A loop lysine, ringed by aspartates from the starting nanobody, is the most distinctive residue of this site on an archaeal DUF4258 domain-containing protein. All structures and outcomes here are computed rather than measured, and real binding may differ.

Target: MEFVNKFNRNIRLTNERWKHITDTHPELQNLLNELGGALKEPEIVKNSVNNEDVVLFYRFYEHIYKGKYMCVVVKLNDELIITAYITDRIKRGEVVWKKN

Starting nanobody (VHH): EVQLVESGGGLVQPGGSLRLSCAASGRTSSLEAMAWFRQAPGQEREFVAGILLDLDITLYADSVRGRFTNSRDNSKNTLYLQMNSLRAEDTAVYYCAAMRLGGPYDPSDPDDYAYWGQGTLVTVSS

Predicted starting complex, target first:
């Protein structure tokens, strides 16, 4: 699978990665559209601290556990989704882009 | 339960090389990633290099990319850090860390790592 992110880059989600994500985060089984939405229309995008190759895309969804973020973690140089999870916290890091 | 033991630290001149080892034992099949962090006196612990265990994909902090190489020996659950072209600013205690499956994942966030070694000192000095 491929998703276009906010920056118009194609980001891969391999079948192996999706299986890993849903095995370790079973709550994402039916949230593939929300995962894609977090990449395309995030609310905030951050780099991991001191690591510009790792980017975290956050989008808030009211229907997920009465309001939580989808976080999608991307390794940019490989154009690969490495994981995704649901959270109520936005990690520290340099803000790359923010919706306003 | 996972235990991590680092080794290979020491004194080296600028431009020199060292290889650090981290031996992991216990329930290592339940790990998402392993990484090296370092802490210099008066500074916060910082990410150096990491590896996604299931993909064997390596991640590097910007400051070490091109100089340091992560690798591992799967049969022994040992993570290696080959450090080349060492500089005085690489002087620190180096920690091995491991992350559990199924948690939040930010490779540079030490709070996402559940298991830690005791550290090995690297000193780069002329």
């Amino acid at each position: 699978m491929e998703f276009v992110n906010k920056f118009n880059r194609n980001i891969r989600l391999t079948n192996e990665r999706w299986k890993h994500i849903t095995d370790t985060h079973p709550e994402l089984q039916n949230l593939l559209n929300e995962l894609g939405g977090a990449l395309k229309e995030p609310e905030i995008v951050k780099n991991s601290v001191n690591n510009e190759d790792v980017v975290l895309f956050y989008r808030f969804y009211e229907h997920i556990y009465k309001g939580k973020y989808m976080c999608v973690v991307v390794k940019l140089n490989d154009e690969l989704i490495i994981t995704a999870y649901i959270t109520d916290r936005i990690k520290r890091g340099e803000v790359v882009w923010k919706k306003n | 339960e996972v235990q991590l033991v680092e080794s290979g630290g020491g004194l080296v001149q600028p431009g020199g090389s060292l290889r650090l080892s981290c031996a992991a034992s216990g329930r290592t099949s339940s790990l998402e990633a392993m990484a090296w962090f370092r802490q210099a006196p008066g500074q916060e612990r910082e990410f150096v290099a990491g590896i996604l265990l299931d993909l064997d994909i390596t991640l590097y902090a910007d400051s070490v990319r091109g100089r340091f190489t992560n690798s591992r020996d799967n049969s022994k659950n040992t993570l290696y850090l080959q450090m080349n072209s060492l500089r005085a600013e690489d002087t620190a205690v180096y920690y091995c860390a491991a992350m559990r499956l199924g948690g939040p994942y930010d490779p540079s966030d030490p709070d996402d790592y559940a298991y830690w070694g005791q550290g090995t000192l690297v000193t780069v000095s002329s």

Numbering runs sequentially along each chain. The nanobody's CDR3 reaches that lysine, Lys91, along with the target's Ser48 loop and the strand bearing Ile82, Thr83 and Tyr85. CDR1 and CDR2 meet the helix carrying Arg17 and His20, and CDR2 also covers Val54 and Lys75. Every substitution is in the nanobody and is compared with the baseline, the best design so far.

Trial 1, Ser108Asn, is predicted to bind worse. This CDR3 serine hydrogen bonds to the target's Ser48 and to the backbone of Val49. Asparagine keeps the Val49 bond and reaches Asn51 but loses the bonding to Ser48, which suggests that a longer side chain fits this loop poorly.

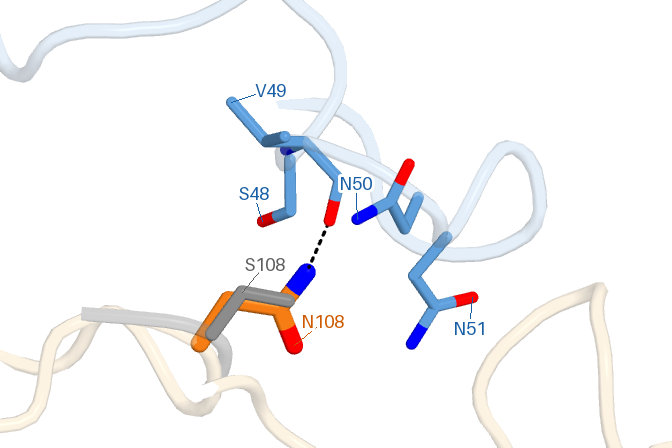
Ser108Asn beside Ser48, Val49, Asn50 and Asn51, with the old side chain gray, the new one orange and the target's residues blue. In every panel, a dashed line is a polar contact in that particular model; the text goes by what most predictions agree on, which may be fewer bonds.

Trial 2, Leu55Gly + Ser108Gly, gives a better predicted binder and becomes the baseline. Gly108 keeps only the backbone hydrogen bond to the target's Ser48. In CDR2, Leu55 no longer lies against Arg17; the nanobody's Ile57 takes up that contact, and its Asp54 trades a salt bridge with Arg17 for a backbone hydrogen bond. Smaller residues may let both loops settle, but neither substitution can be credited alone.

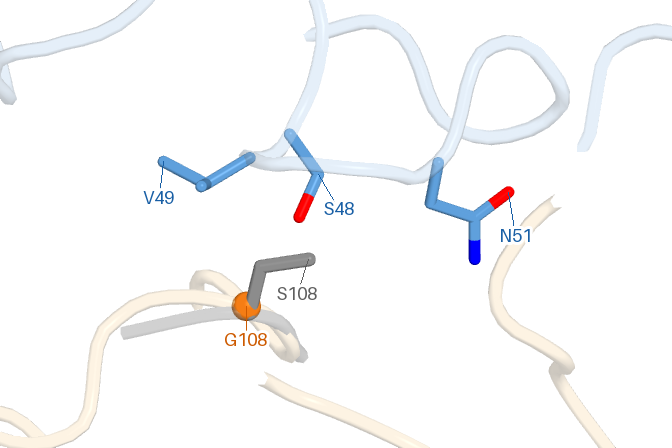
Ser108Gly with the target's Ser48, Val49 and Asn51.

In trial 3, Tyr105Phe is predicted to bind better and is carried forward. This CDR3 residue keeps its backbone hydrogen bond to the target's Tyr85, while its packing spreads from Thr83 to include Val73, Ile82 and Tyr85. That largely nonpolar patch probably suits a ring without a hydroxyl.

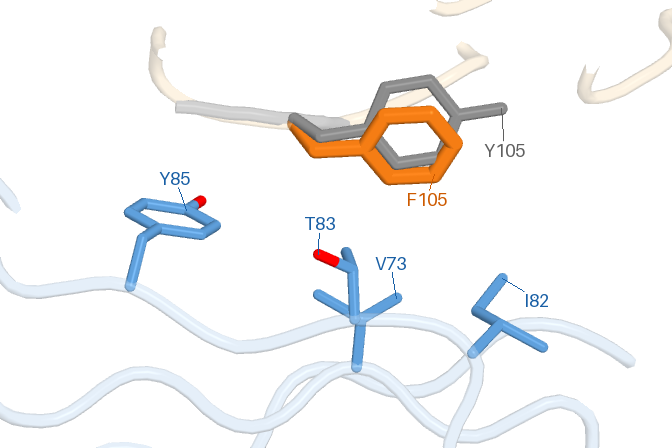
Tyr105Phe with the target's Val73, Ile82, Thr83 and Tyr85.

Pro107Ala, in trial 4, makes a poorer predicted binder. The CDR3 proline rests against the target's Ser48 and Val54, whereas alanine only grazes Ser48. The ring likely supplies both nonpolar contact and loop stiffness.

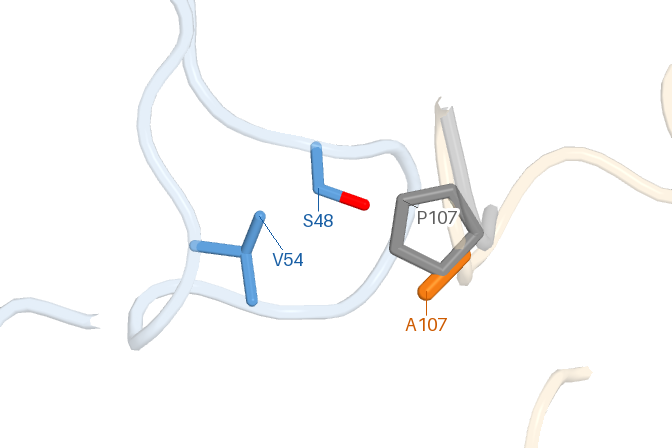
Pro107Ala with the target's Ser48 and Val54.

Trial 5 introduces Leu59Tyr, which is predicted to bind worse. In CDR2, leucine lies against the target's Val54 and Lys75. Tyrosine keeps only Val54, and the nanobody's Ile57 also leaves Lys75. A compact aliphatic side chain seems a better match for the lysine's hydrocarbon stem.

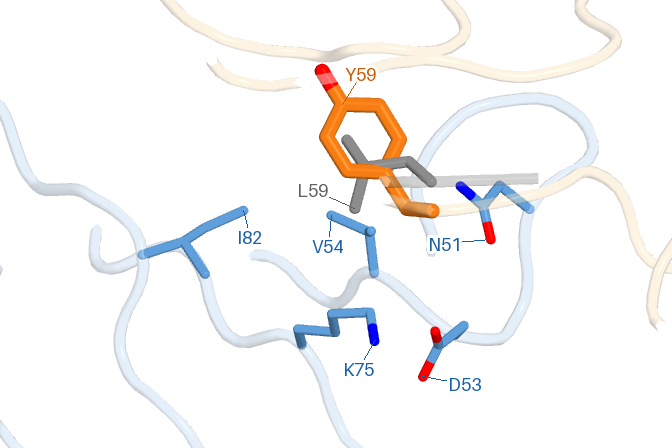
Leu59Tyr with the target's Asn51, Asp53, Val54, Lys75 and Ile82.

With Glu32Ser + Asp109Asn, trial 6 is a poorer predicted binder. Serine in CDR1 loses the glutamate's hydrogen bond to the target's His20. In CDR3, neutral asparagine gives up the aspartate's salt bridges to Lys91 and Arg92. Either loss could matter, and this trial cannot separate them.

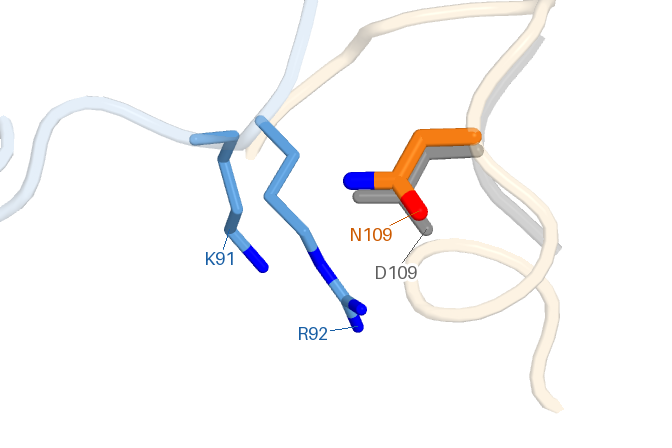
Asp109Asn with the target's Lys91 and Arg92.

Trial 7, Gly102Ser + Gly108Asp, is predicted to bind far worse. Gly102 in CDR3 skims the target's Thr24 and His25, while serine finds no lasting contact. Asp108 hydrogen bonds to Ser48 and the Val49 backbone, but the nanobody's Asp106 and Pro107 stop packing against Ser48. The new bonds may come at the expense of the surrounding loop's fit.

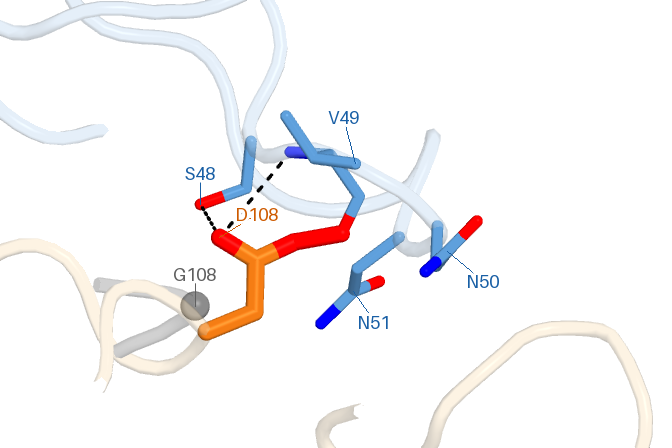
Gly108Asp with the target's Ser48, Val49, Asn50 and Asn51.

Gly103Thr makes trial 8 a better predicted binder, and it joins the baseline. The CDR3 glycine brushes the target's His25 and Tyr85, and threonine brushes only His25, so local contacts do not explain the gain. Elsewhere, the nanobody's Phe47 meets Asn51, Thr58 makes a backbone hydrogen bond with Lys75, and Arg65 swaps a bond to Asn51 for a salt bridge with Asp53. Threonine may restrict the loop and adjust how the nanobody sits.

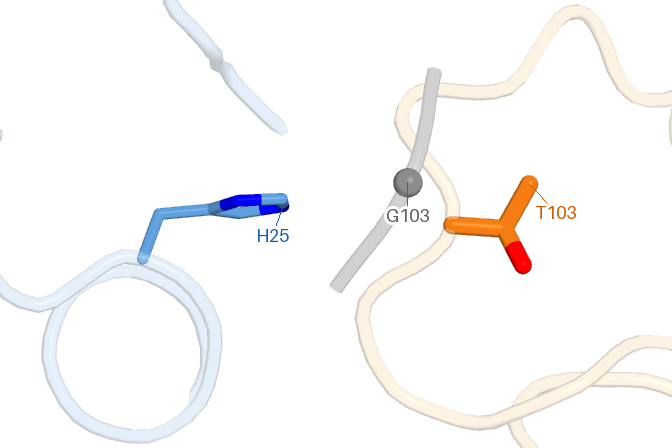
Gly103Thr with the target's His25.

In trial 9, Phe105Leu is predicted to bind worse. Leucine preserves the contact with the target's Thr83 and the backbone bond to Tyr85, but the nanobody's Asp106 loses touch with Leu56. With so little changed, one can only infer that a flat ring fills this spot better than a branched chain.

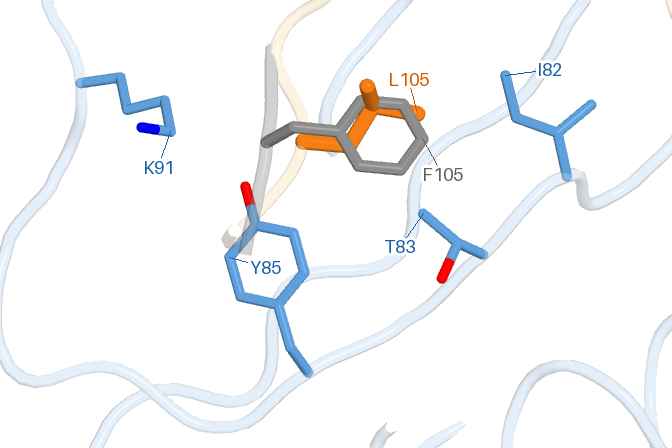
Phe105Leu with the target's Ile82, Thr83, Tyr85 and Lys91.

Trial 10 combines Gly108Asp + Asp112Glu and is a far poorer predicted binder. The longer Glu112 in CDR3 keeps the salt bridge to the target's Lys91 and adds one to Arg89. Asp108 replaces glycine's backbone bond to Ser48 with side-chain contact, and the nanobody's Asp106 again stops packing there. Gly108Asp is the likelier cause, being shared with trial 7, although it is not isolated in either.

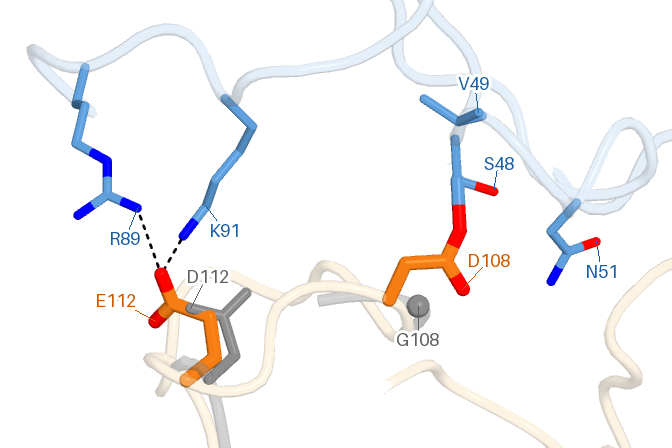
Gly108Asp + Asp112Glu with the target's Ser48, Val49, Asn51, Arg89 and Lys91.

Gly102Leu, in trial 11, is predicted to bind worse. Glycine's light touch on the target's Thr24 and His25 disappears, and leucine gains no stable partner. The nanobody's Pro104 moves against Arg89 and Lys91 but loses its backbone hydrogen bond to Lys91. CDR3 may need a shape here that glycine adopts most easily.

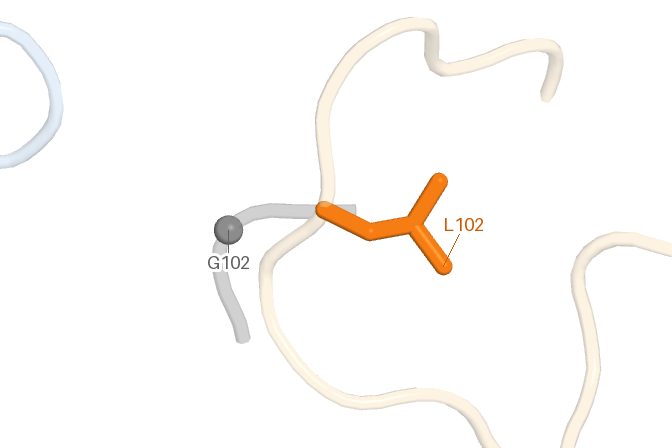
Gly102Leu, with the old binder laid onto the new pose and no target residue near enough to draw.

Trial 12, Gly102Tyr + Pro104Leu, yields a far poorer predicted binder. Tyr102 makes no persistent contact with the target. Leu104 lies against Thr87, Arg89 and Lys91, giving up proline's contact with Tyr85 and its backbone bond to Lys91. The nanobody's Glu32 also loses its bond to His20. The added bulk probably displaces CDR3, though each substitution's share is unknown.

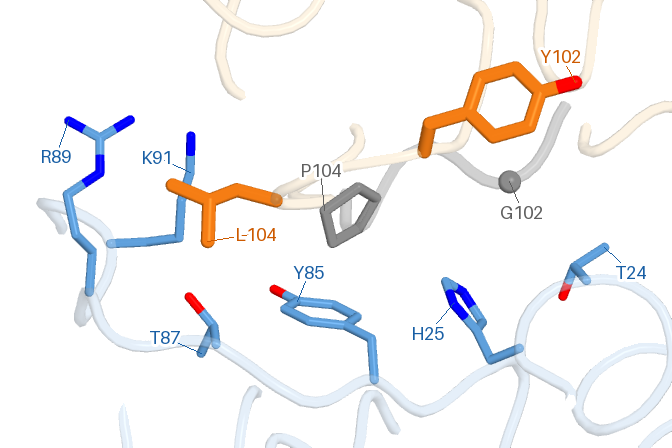
Gly102Tyr + Pro104Leu with the target's Thr24, His25, Tyr85, Thr87, Arg89 and Lys91.

With Met99Ile, trial 13 is predicted to bind about as well as the baseline, which stays in place. Neither side chain at this CDR3 position holds a contact with the target, which may explain the tolerance despite small shifts elsewhere.

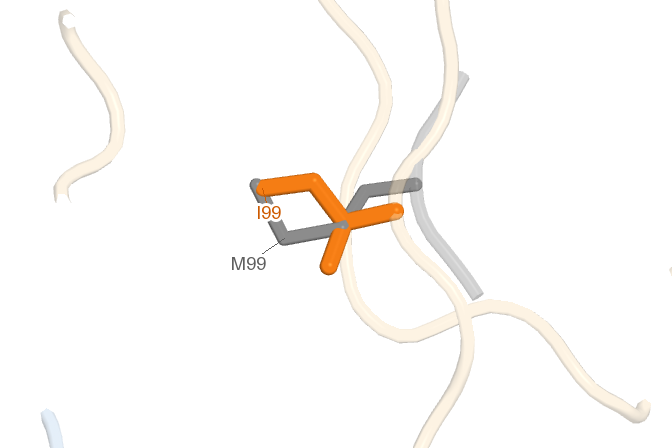
Met99Ile, with no target residue near enough to draw.

In trial 14, Leu59Gly is predicted to bind far worse. Glycine hardly reaches the target's Lys75, which leucine covers, and the nanobody's Ile57 loses contact with Ile82. Taken with the tyrosine result, this suggests that the position needs a nonpolar side chain of about leucine's size.

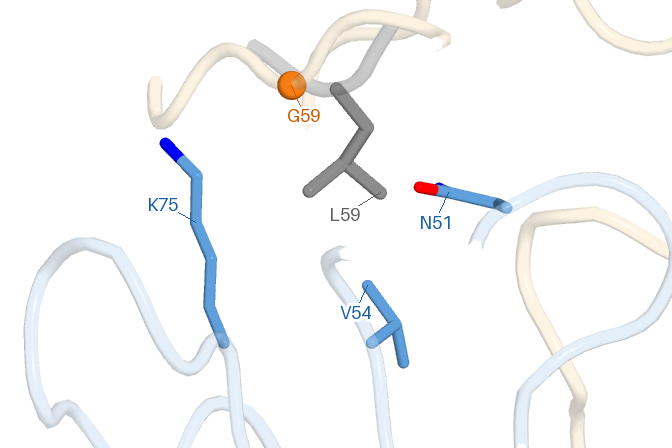
Leu59Gly with the target's Asn51, Val54 and Lys75.

Trial 15, Glu32Ser alone, is a poorer predicted binder. The hydrogen bond to the target's His20 vanishes again, presumably because serine is too short, and the nanobody's Leu52 slips off Ile82. This substitution could therefore account for the result of trial 6, although the baseline has since changed.

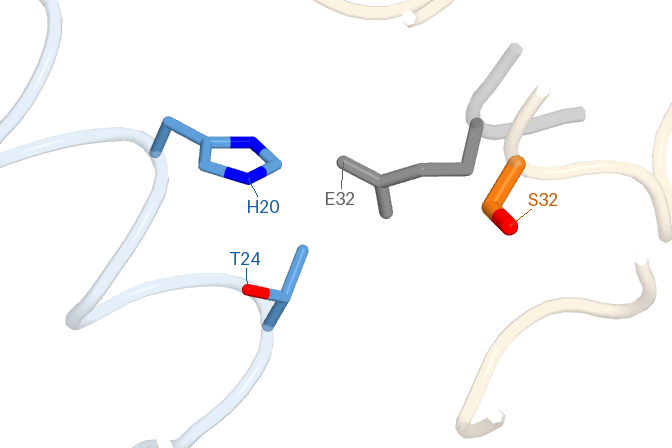
Glu32Ser with the target's His20 and Thr24.

Pro104Ala + Asp109Ser, in trial 16, is predicted to bind about the same and is not carried forward. Alanine keeps proline's contact with the target's Tyr85 and its backbone bond to Lys91. In this baseline Asp109 only skirts Val49 and Arg92, so serine seems to have little to lose.

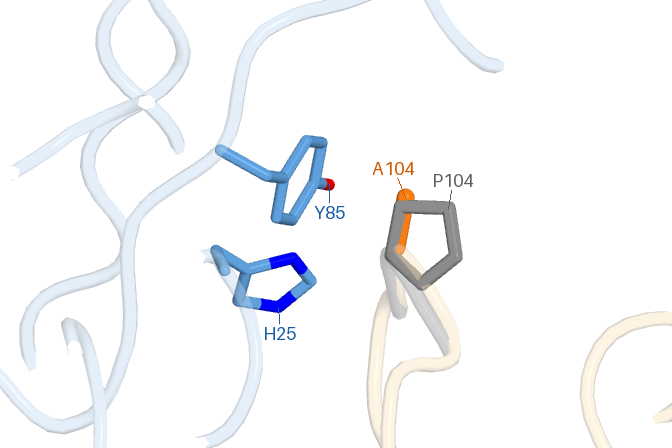
Pro104Ala with the target's His25 and Tyr85.

The best design overall is that of trial 8, carrying Leu55Gly + Gly103Thr + Tyr105Phe + Ser108Gly. It is predicted to bind far better than the starting nanobody, with a confidently modelled interface.

Final nanobody: EVQLVESGGGLVQPGGSLRLSCAASGRTSSLEAMAWFRQAPGQEREFVAGILLDGDITLYADSVRGRFTNSRDNSKNTLYLQMNSLRAEDTAVYYCAAMRLGTPFDPGDPDDYAYWGQGTLVTVSS

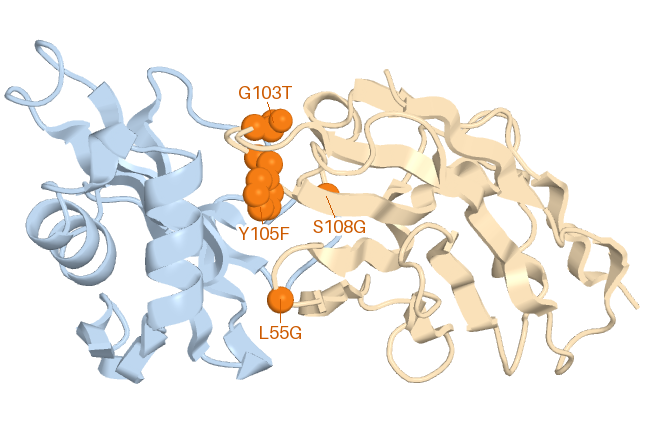
The whole final complex, with the target pale blue, the nanobody pale orange and side chains that differ from the start as orange spheres.

Against this target, the predictions favor a CDR3 that fits closely and bonds through its backbone to Ser48, Tyr85 and Lys91. They favor phenylalanine at nanobody position 105, by the target's Thr83, and proline at 107, against Val54. Glycine is preferred at 102, threonine at 103, and a compact residue, proline or alanine, at 104. The best design has glycine at 55 and 108, a pair tested only together, and keeps Asp106 and Asp112 beside the target's Lys91. Outside CDR3, the predictions favor leucine at 59 to cover Lys75 and glutamate at 32 to reach His20. Positions 99 and 109 appear more forgiving.

The changes to avoid are added side chains at 102, asparagine and probably aspartate at 108, and replacing Leu59 with tyrosine or glycine. In these models, an extra hydrogen bond or salt bridge is no assurance of improvement when the neighboring residues lose their fit.